# Editing a nanobody against an HTH arsR-type domain-containing protein

The target is an HTH arsR-type domain-containing protein.

Target sequence: MMSAMRAFKHPLPAELTLERLLYALSDPVRLEIVRCLSSVAEATCGELDGGRPKSSMSHHFRVLRDAGLVHTRNIGTTHMNSLRTDELDIRFPGLLRCILSQD

Starting nanobody, numbered sequentially along the chain: EVQLVESGGGLVQPGGSLTLSCAASGFSSSDYVMAWYRQAPGKKRELVAGITSRGRAKYMDSVKGRFTISRDNAKNSVYLQMNSLRAEDTAVYYCATAGYGSFTPLKNERFVGLWGQGTLVTVSS

Here is the predicted structure of the unmutated complex.
Amino acid sequence: MMSAMRAFKHPLPAELTLERLLYALSDPVRLEIVRCLSSVAEATCGELDGGRPKSSMSHHFRVLRDAGLVHTRNIGTTHMNSLRTDELDIRFPGLLRCILSQD
Amino acid sequence: EVQLVESGGGLVQPGGSLTLSCAASGFSSSDYVMAWYRQAPGKKRELVAGITSRGRAKYMDSVKGRFTISRDNAKNSVYLQMNSLRAEDTAVYYCATAGYGSFTPLKNERFVGLWGQGTLVTVSS
Repeated sequence: MMSAMRAFKHPLPAELTLERLLYALSDPVRLEIVRCLSSVAEATCGELDGGRPKSSMSHHFRVLRDAGLVHTRNIGTTHMNSLRTDELDIRFPGLLRCILSQD
Repeated sequence: EVQLVESGGGLVQPGGSLTLSCAASGFSSSDYVMAWYRQAPGKKRELVAGITSRGRAKYMDSVKGRFTISRDNAKNSVYLQMNSLRAEDTAVYYCATAGYGSFTPLKNERFVGLWGQGTLVTVSS
């Protein structure tokens, strides 16, 4: 199975909290990832890693998923990441855009 | 339809000036980082200048002091004022969008969200 390695766990919209969102964005690497994903529909971990180690990146993506910022889906052996922009905007209207627009 | 349309390219003598314009339509550009790239024949496309939603600009080294990027959010437009033009500035110039807030996505064209069709600038005596 797939096991698939199990499909990644993502919080339901009702489970999103401001504290987890802010924690996830308080790291410069995670902020960079989110800014890149704000420009495109999806990207792989390799496209987003900036040359950093896989273990470090795996941690960053887990934090981003747990915060409800990133959705990861499997396409064959590839993991595709995207921002949960619509759900975040419903839960926190305008907040992500405001945060990301700061220099 | 969501698009960026460049205009203002043309033939100019060395030392001359041109202003490029980029009109966005189908979306509001005001929240995005906007940029100009250029591609000379046989070369890779390169970032020329970028401007954040708050108006902070960056430039490639070879154009600093000669080029000025600006934006007019009321007209949903971005501009590139090019002064003291040189032959090596000859290229097709592209307007582009990236995400919000920083120039980081502009370092890799993979993270450009939208491209214009380009406008040709030829600097020739």

All structures and binding outcomes here come from prediction, and none has been measured.

## 1. Arg56Ser

Judged against the starting design, the Arg56Ser mutant's predicted hold on the target is neither firmer nor looser. In the binder's CDR2, Arg56 lies against target Asp103 and forms a salt bridge with it. Serine offers a hydrogen bond instead, which suggests that the charge is dispensable. The starting sequence remains the working design.

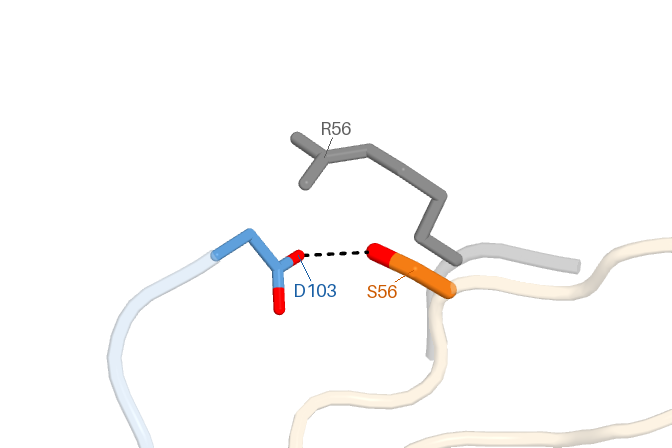
Arg56Ser beside target Asp103, with the old side chain in gray, the new one in orange and the target in blue. Each close-up shows one of several predicted models, with close polar atoms joined by dashes; some don't hold up in repeat predictions, and the text doesn't count them.

## 2. Tyr100Trp

In silico, the Tyr100Trp mutant's affinity improves over the working design. This CDR3 tyrosine rests against the target's helical residues Ser38, Arg97 and Leu100, and its backbone hydrogen-bonds to target Arg35. Tryptophan keeps these contacts, reaches target Leu96 and adds a backbone hydrogen bond to target Ser38.

Two hydrogen bonds disappear, one from the tyrosine to target Arg97 and one from binder Gly99 to target Ser39. The larger indole ring probably repays them by covering more nonpolar surface. The edit is carried forward.

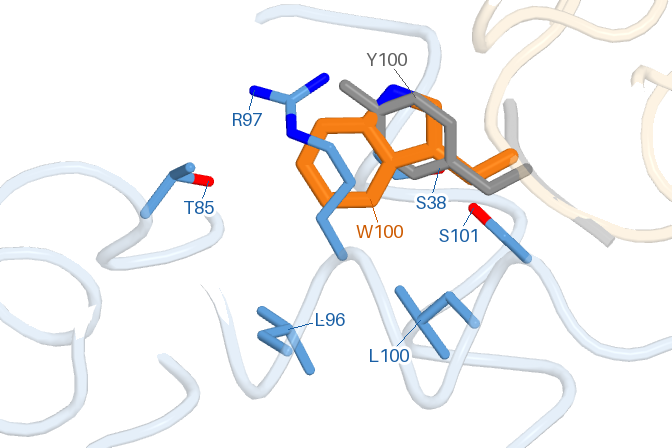
Tyr100Trp among target Ser38, Thr85, Leu96, Arg97, Leu100 and Ser101.

## 3. Arg110Tyr

As a result of Arg110Tyr, predicted affinity decreases. Arg110, in CDR3, forms a salt bridge with target Glu47 and a hydrogen bond to the backbone of target Glu42. Tyrosine hydrogen-bonds to both and also meets target Val40 and Ala43, but these extra contacts apparently cannot replace a pairing of opposite charges. Arginine stays.

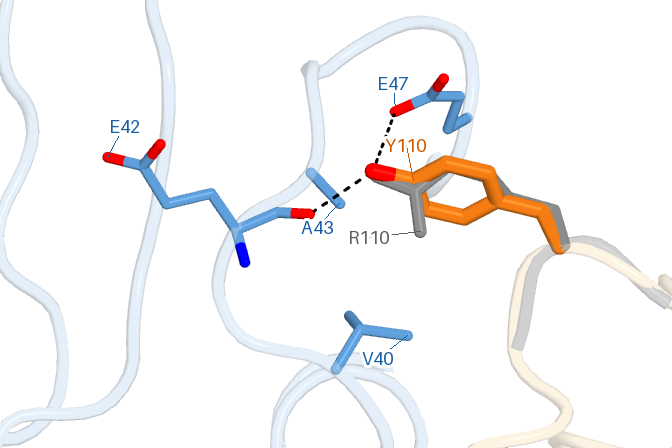
Arg110Tyr with target Val40, Glu42, Ala43 and Glu47.

## 4. Arg110Tyr + Gly113Asn

The Arg110Tyr + Gly113Asn mutant is modelled as a worse binder than the working design. Tyr110 again gives up the salt bridge to target Glu47, this time with no hydrogen bond in its place. Further along CDR3, Gly113 only grazes target Ser39, whereas asparagine sits against it and hydrogen-bonds to its backbone. Since Arg110Tyr is unfavorable alone, it may account for the decline. The pair is set aside.

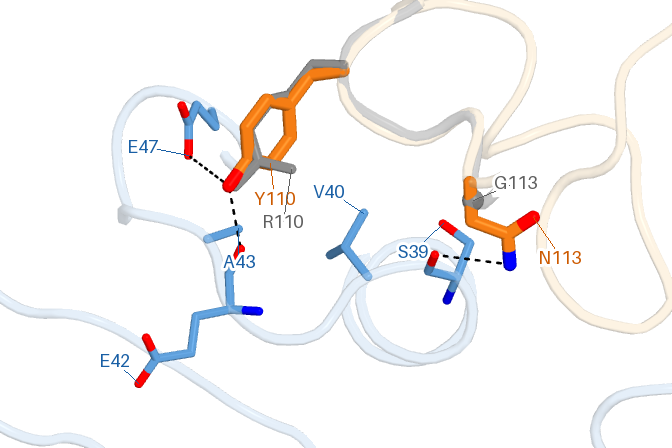
Arg110Tyr + Gly113Asn with target Ser39, Val40, Glu42, Ala43 and Glu47.

## 5. Pro105Trp

Here Pro105Trp lowers predicted binding. Proline and tryptophan at this CDR3 position both lie against the target helix at Arg35 and Cys36, so the added bulk finds no new partner, while binder Phe111 loses contact with target Ala43. The large ring may displace its neighbors, or the loop may need proline's rigidity. Proline is retained.

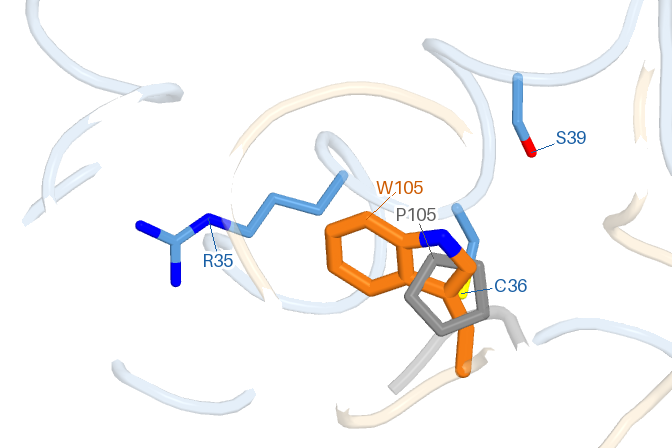
Pro105Trp beside target Arg35, Cys36 and Ser39.

## 6. Thr52Ser + Ser102Gly

Thr52Ser + Ser102Gly is predicted to be favorable for binding. In CDR2, serine preserves threonine's hydrogen bond to target Asp103. In CDR3, Ser102 leans on target Arg35, while glycine only brushes that residue and target Leu100. Arg35 instead gains a backbone hydrogen bond with binder Gly101 and a contact with binder Thr104.

Binder Asp31 loses its contact and salt bridge with target Arg97, and binder Trp100 its backbone bond to target Ser38. Glycine may let the loop settle around Arg35, although neither edit is tested alone. Both enter the working design.

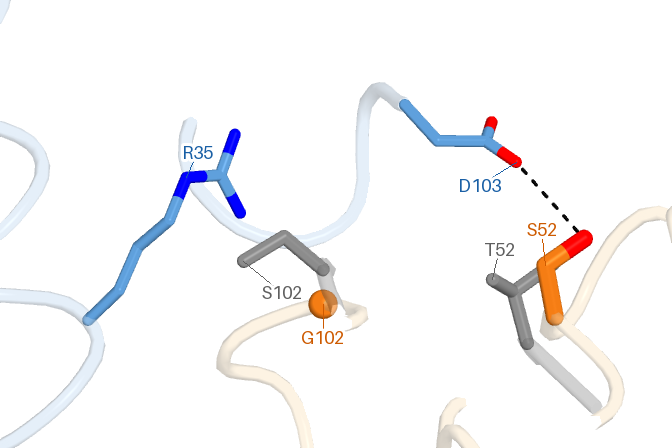
Thr52Ser + Ser102Gly with target Arg35 and Asp103.

## 7. Phe111Ala

Compared with the working design, the Phe111Ala mutant's predicted hold is far looser. Phe111, in CDR3, nestles among target Cys36, Val40, Ala43, Glu47 and Leu48, with a backbone hydrogen bond to target Ser39. The mutant cannot be placed reliably on the target, so its contacts are unknown. A methyl group presumably cannot fill this largely nonpolar site, and phenylalanine stays.

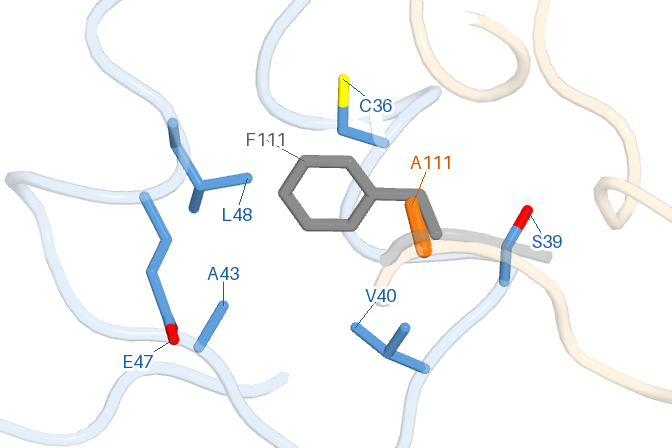
Phe111Ala among target Cys36, Ser39, Val40, Ala43, Glu47 and Leu48.

## 8. Gly101Pro + Gly102Pro

The computed affinity of the Gly101Pro + Gly102Pro mutant declines steeply relative to the working design. Before the edits, the Gly101 backbone bonds to target Arg35, and Gly102 skims target Arg35 and Leu100. Afterward, no dependable bound arrangement emerges. Proline restricts backbone angles and lacks an amide hydrogen, so two in succession may prevent the turn that the glycines allow. Neither is kept.

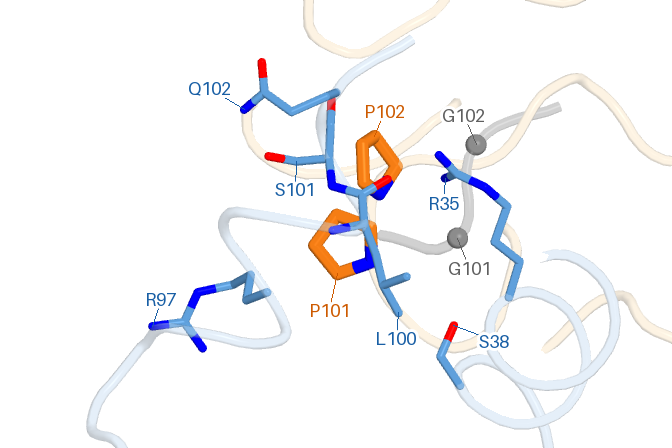
Gly101Pro + Gly102Pro laid onto the earlier design's pose, with target Arg35, Ser38, Arg97, Leu100, Ser101 and Gln102.

## 9. Gly101Gln

With Gly101Gln, predicted affinity decreases sharply. Glutamine touches target Arg35 and Leu100, but the backbone hydrogen bond to Arg35 is gone, as is binder Thr104's contact with that residue. A side chain here seems to disturb the loop's close approach to the target. Glycine remains.

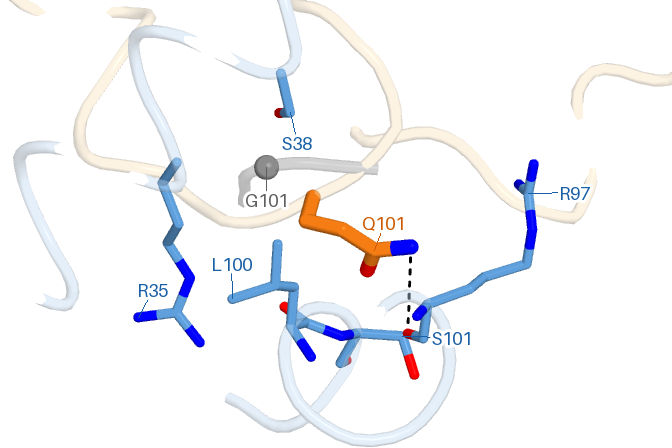
Gly101Gln with target Arg35, Ser38, Arg97, Leu100 and Ser101.

## 10. Gly101Tyr

The Gly101Tyr mutant is expected to be a much worse binder than the working design. Tyrosine rests on target Leu100 and likewise forfeits the backbone bond to target Arg35. An aromatic ring and a flexible amide both fare badly, which points to limited room or a need for glycine's backbone angles. The edit is dropped.

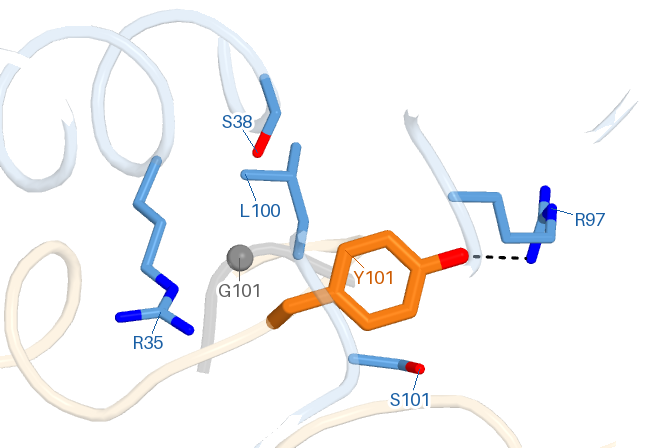
Gly101Tyr with target Arg35, Ser38, Arg97, Leu100 and Ser101.

## 11. Gly102Asn

Here Gly102Asn lowers modelled binding. Asparagine lies against target Arg35, which glycine hardly reaches, and the contacts seen with Ser102 return: binder Asp31 pairs with target Arg97, and binder Trp100 bonds to target Ser38. In exchange, Arg35 loses its bond to binder Gly101 and its contact with binder Thr104. This reversal suggests that the fit around Arg35 outweighs the recovered contacts. Gly102 is retained.

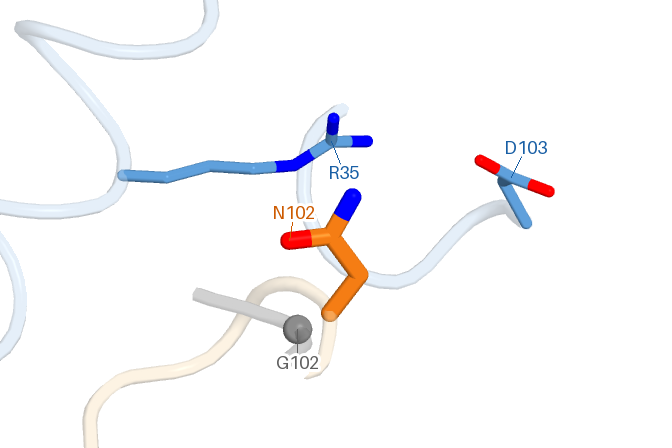
Gly102Asn with target Arg35 and Asp103.

## 12. Thr104Ala

Thr104Ala is predicted to be neutral for binding. This CDR3 threonine contacts Glu32 and Arg35 on the target helix, and alanine keeps only Arg35. The hydroxyl group and the Glu32 contact therefore appear to contribute little. The working design is unchanged.

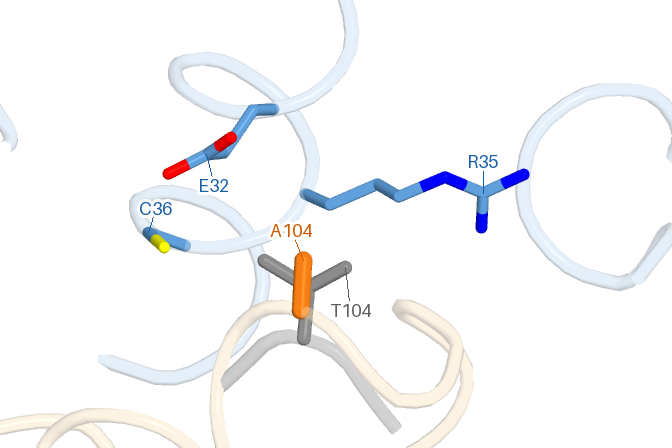
Thr104Ala beside target Glu32, Arg35 and Cys36.

## 13. Ser53Asn

Judged against the working design, the Ser53Asn mutant's computed hold is about as firm. Both side chains make only glancing contact with target Ser101, so this CDR2 position probably lies too far toward the rim for the exchange to matter. Serine stays.

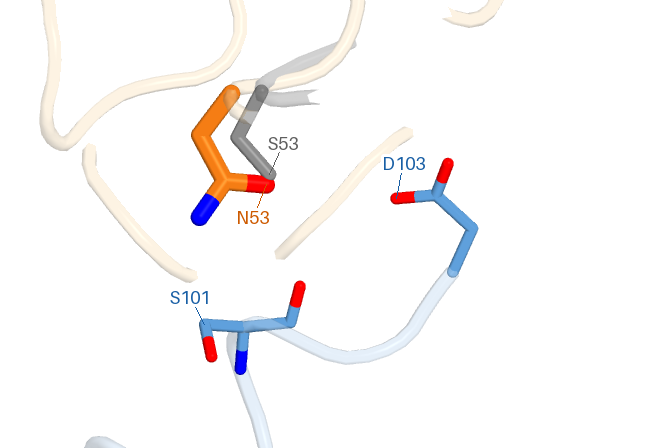
Ser53Asn with target Ser101 and Asp103.

## 14. Gly101Asp

In silico, the Gly101Asp mutant's affinity falls far below that of the working design. Glycine's backbone bonds to target Arg35, and aspartate might in principle pair with that arginine, yet the mutant yields no trustworthy complex. As with glutamine and tyrosine, the likely difficulty is having a side chain here at all. The edit is discarded.

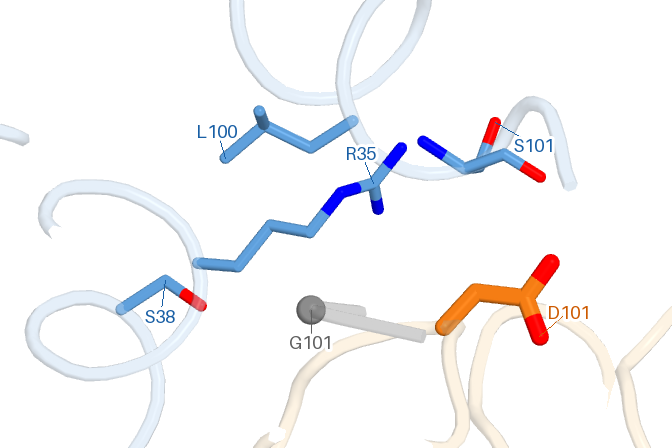
Gly101Asp laid onto the earlier design's pose, with target Arg35, Ser38, Leu100 and Ser101.

## 15. Arg110Tyr

As a result of Arg110Tyr, now made in a design carrying Ser52 and Gly102, predicted affinity decreases greatly. Tyrosine keeps the bond to the backbone of target Glu42, touches target Ala43 and Glu47, and hydrogen-bonds to the latter. The missing salt bridge is again the probable cause, though the contacts do not clearly explain the larger penalty. Arginine is kept.

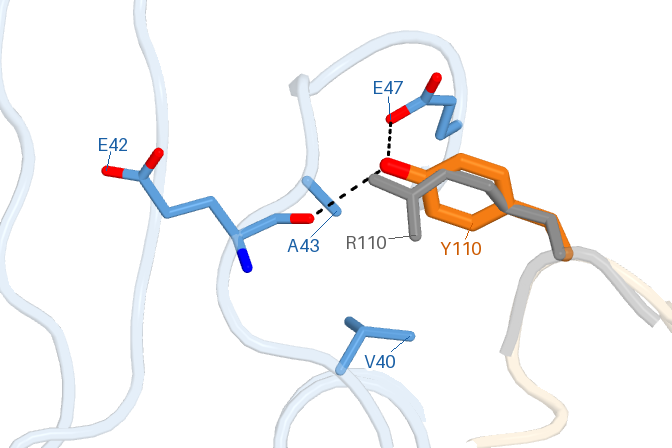
Arg110Tyr beside target Val40, Glu42, Ala43 and Glu47.

## 16. Gly113Asn

The Gly113Asn mutant is predicted to be a better binder than the working design. Where glycine scarcely meets target Ser39, the asparagine amide hydrogen-bonds to its backbone. Binder Arg56 loses its salt bridge to target Asp103, which mutant 1 already suggests is dispensable. In mutant 4, Arg110Tyr may have masked the benefit of this asparagine. The edit is carried forward.

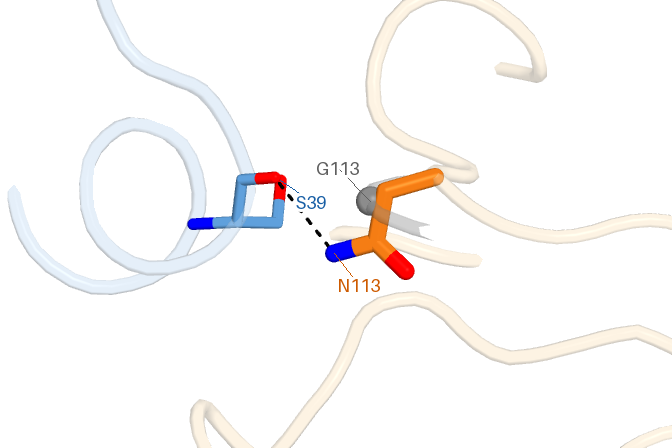
Gly113Asn beside target Ser39.

## The final design

The best design overall is mutant 16, which carries Thr52Ser + Tyr100Trp + Ser102Gly + Gly113Asn. It is predicted to bind far better than the starting nanobody, and its interface is modelled with confidence.

Final sequence: EVQLVESGGGLVQPGGSLTLSCAASGFSSSDYVMAWYRQAPGKKRELVAGISSRGRAKYMDSVKGRFTISRDNAKNSVYLQMNSLRAEDTAVYYCATAGWGGFTPLKNERFVNLWGQGTLVTVSS

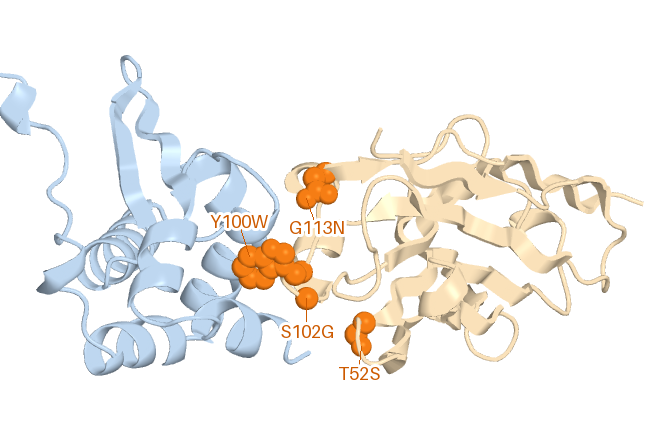
The whole final complex, with the target in pale blue, the binder in pale orange and the side chains that differ from the start as orange spheres.

## What this target wants from a binder

The predictions favor an interface carried by CDR3, with two aromatic anchors. Binder Trp100 covers target Ser38, Arg97 and Leu100, while binder Phe111 sits among target Cys36, Val40, Glu47 and Leu48. Beside them, the preferred polar residues are a positively charged arginine at 110, paired with target Glu47, and an asparagine at 113, bonded to the backbone of target Ser39.

Between the anchors, the models prefer compact residues along target Arg35 and Cys36: glycine at binder positions 101 and 102, and proline at 105. Binder positions 53, 56 and 104 each tolerate the one replacement tried, and either serine or threonine at 52 supplies a hydrogen bond to target Asp103.

The edits to avoid, by these predictions, are adding a side chain at binder position 101, removing the ring at 111 and trading the charge at 110 for tyrosine. Added bulk at 102 or 105 also costs predicted affinity, though less. Extra contacts seem to bring no benefit when they displace the salt bridge to target Glu47 or the loop's close fit around target Arg35.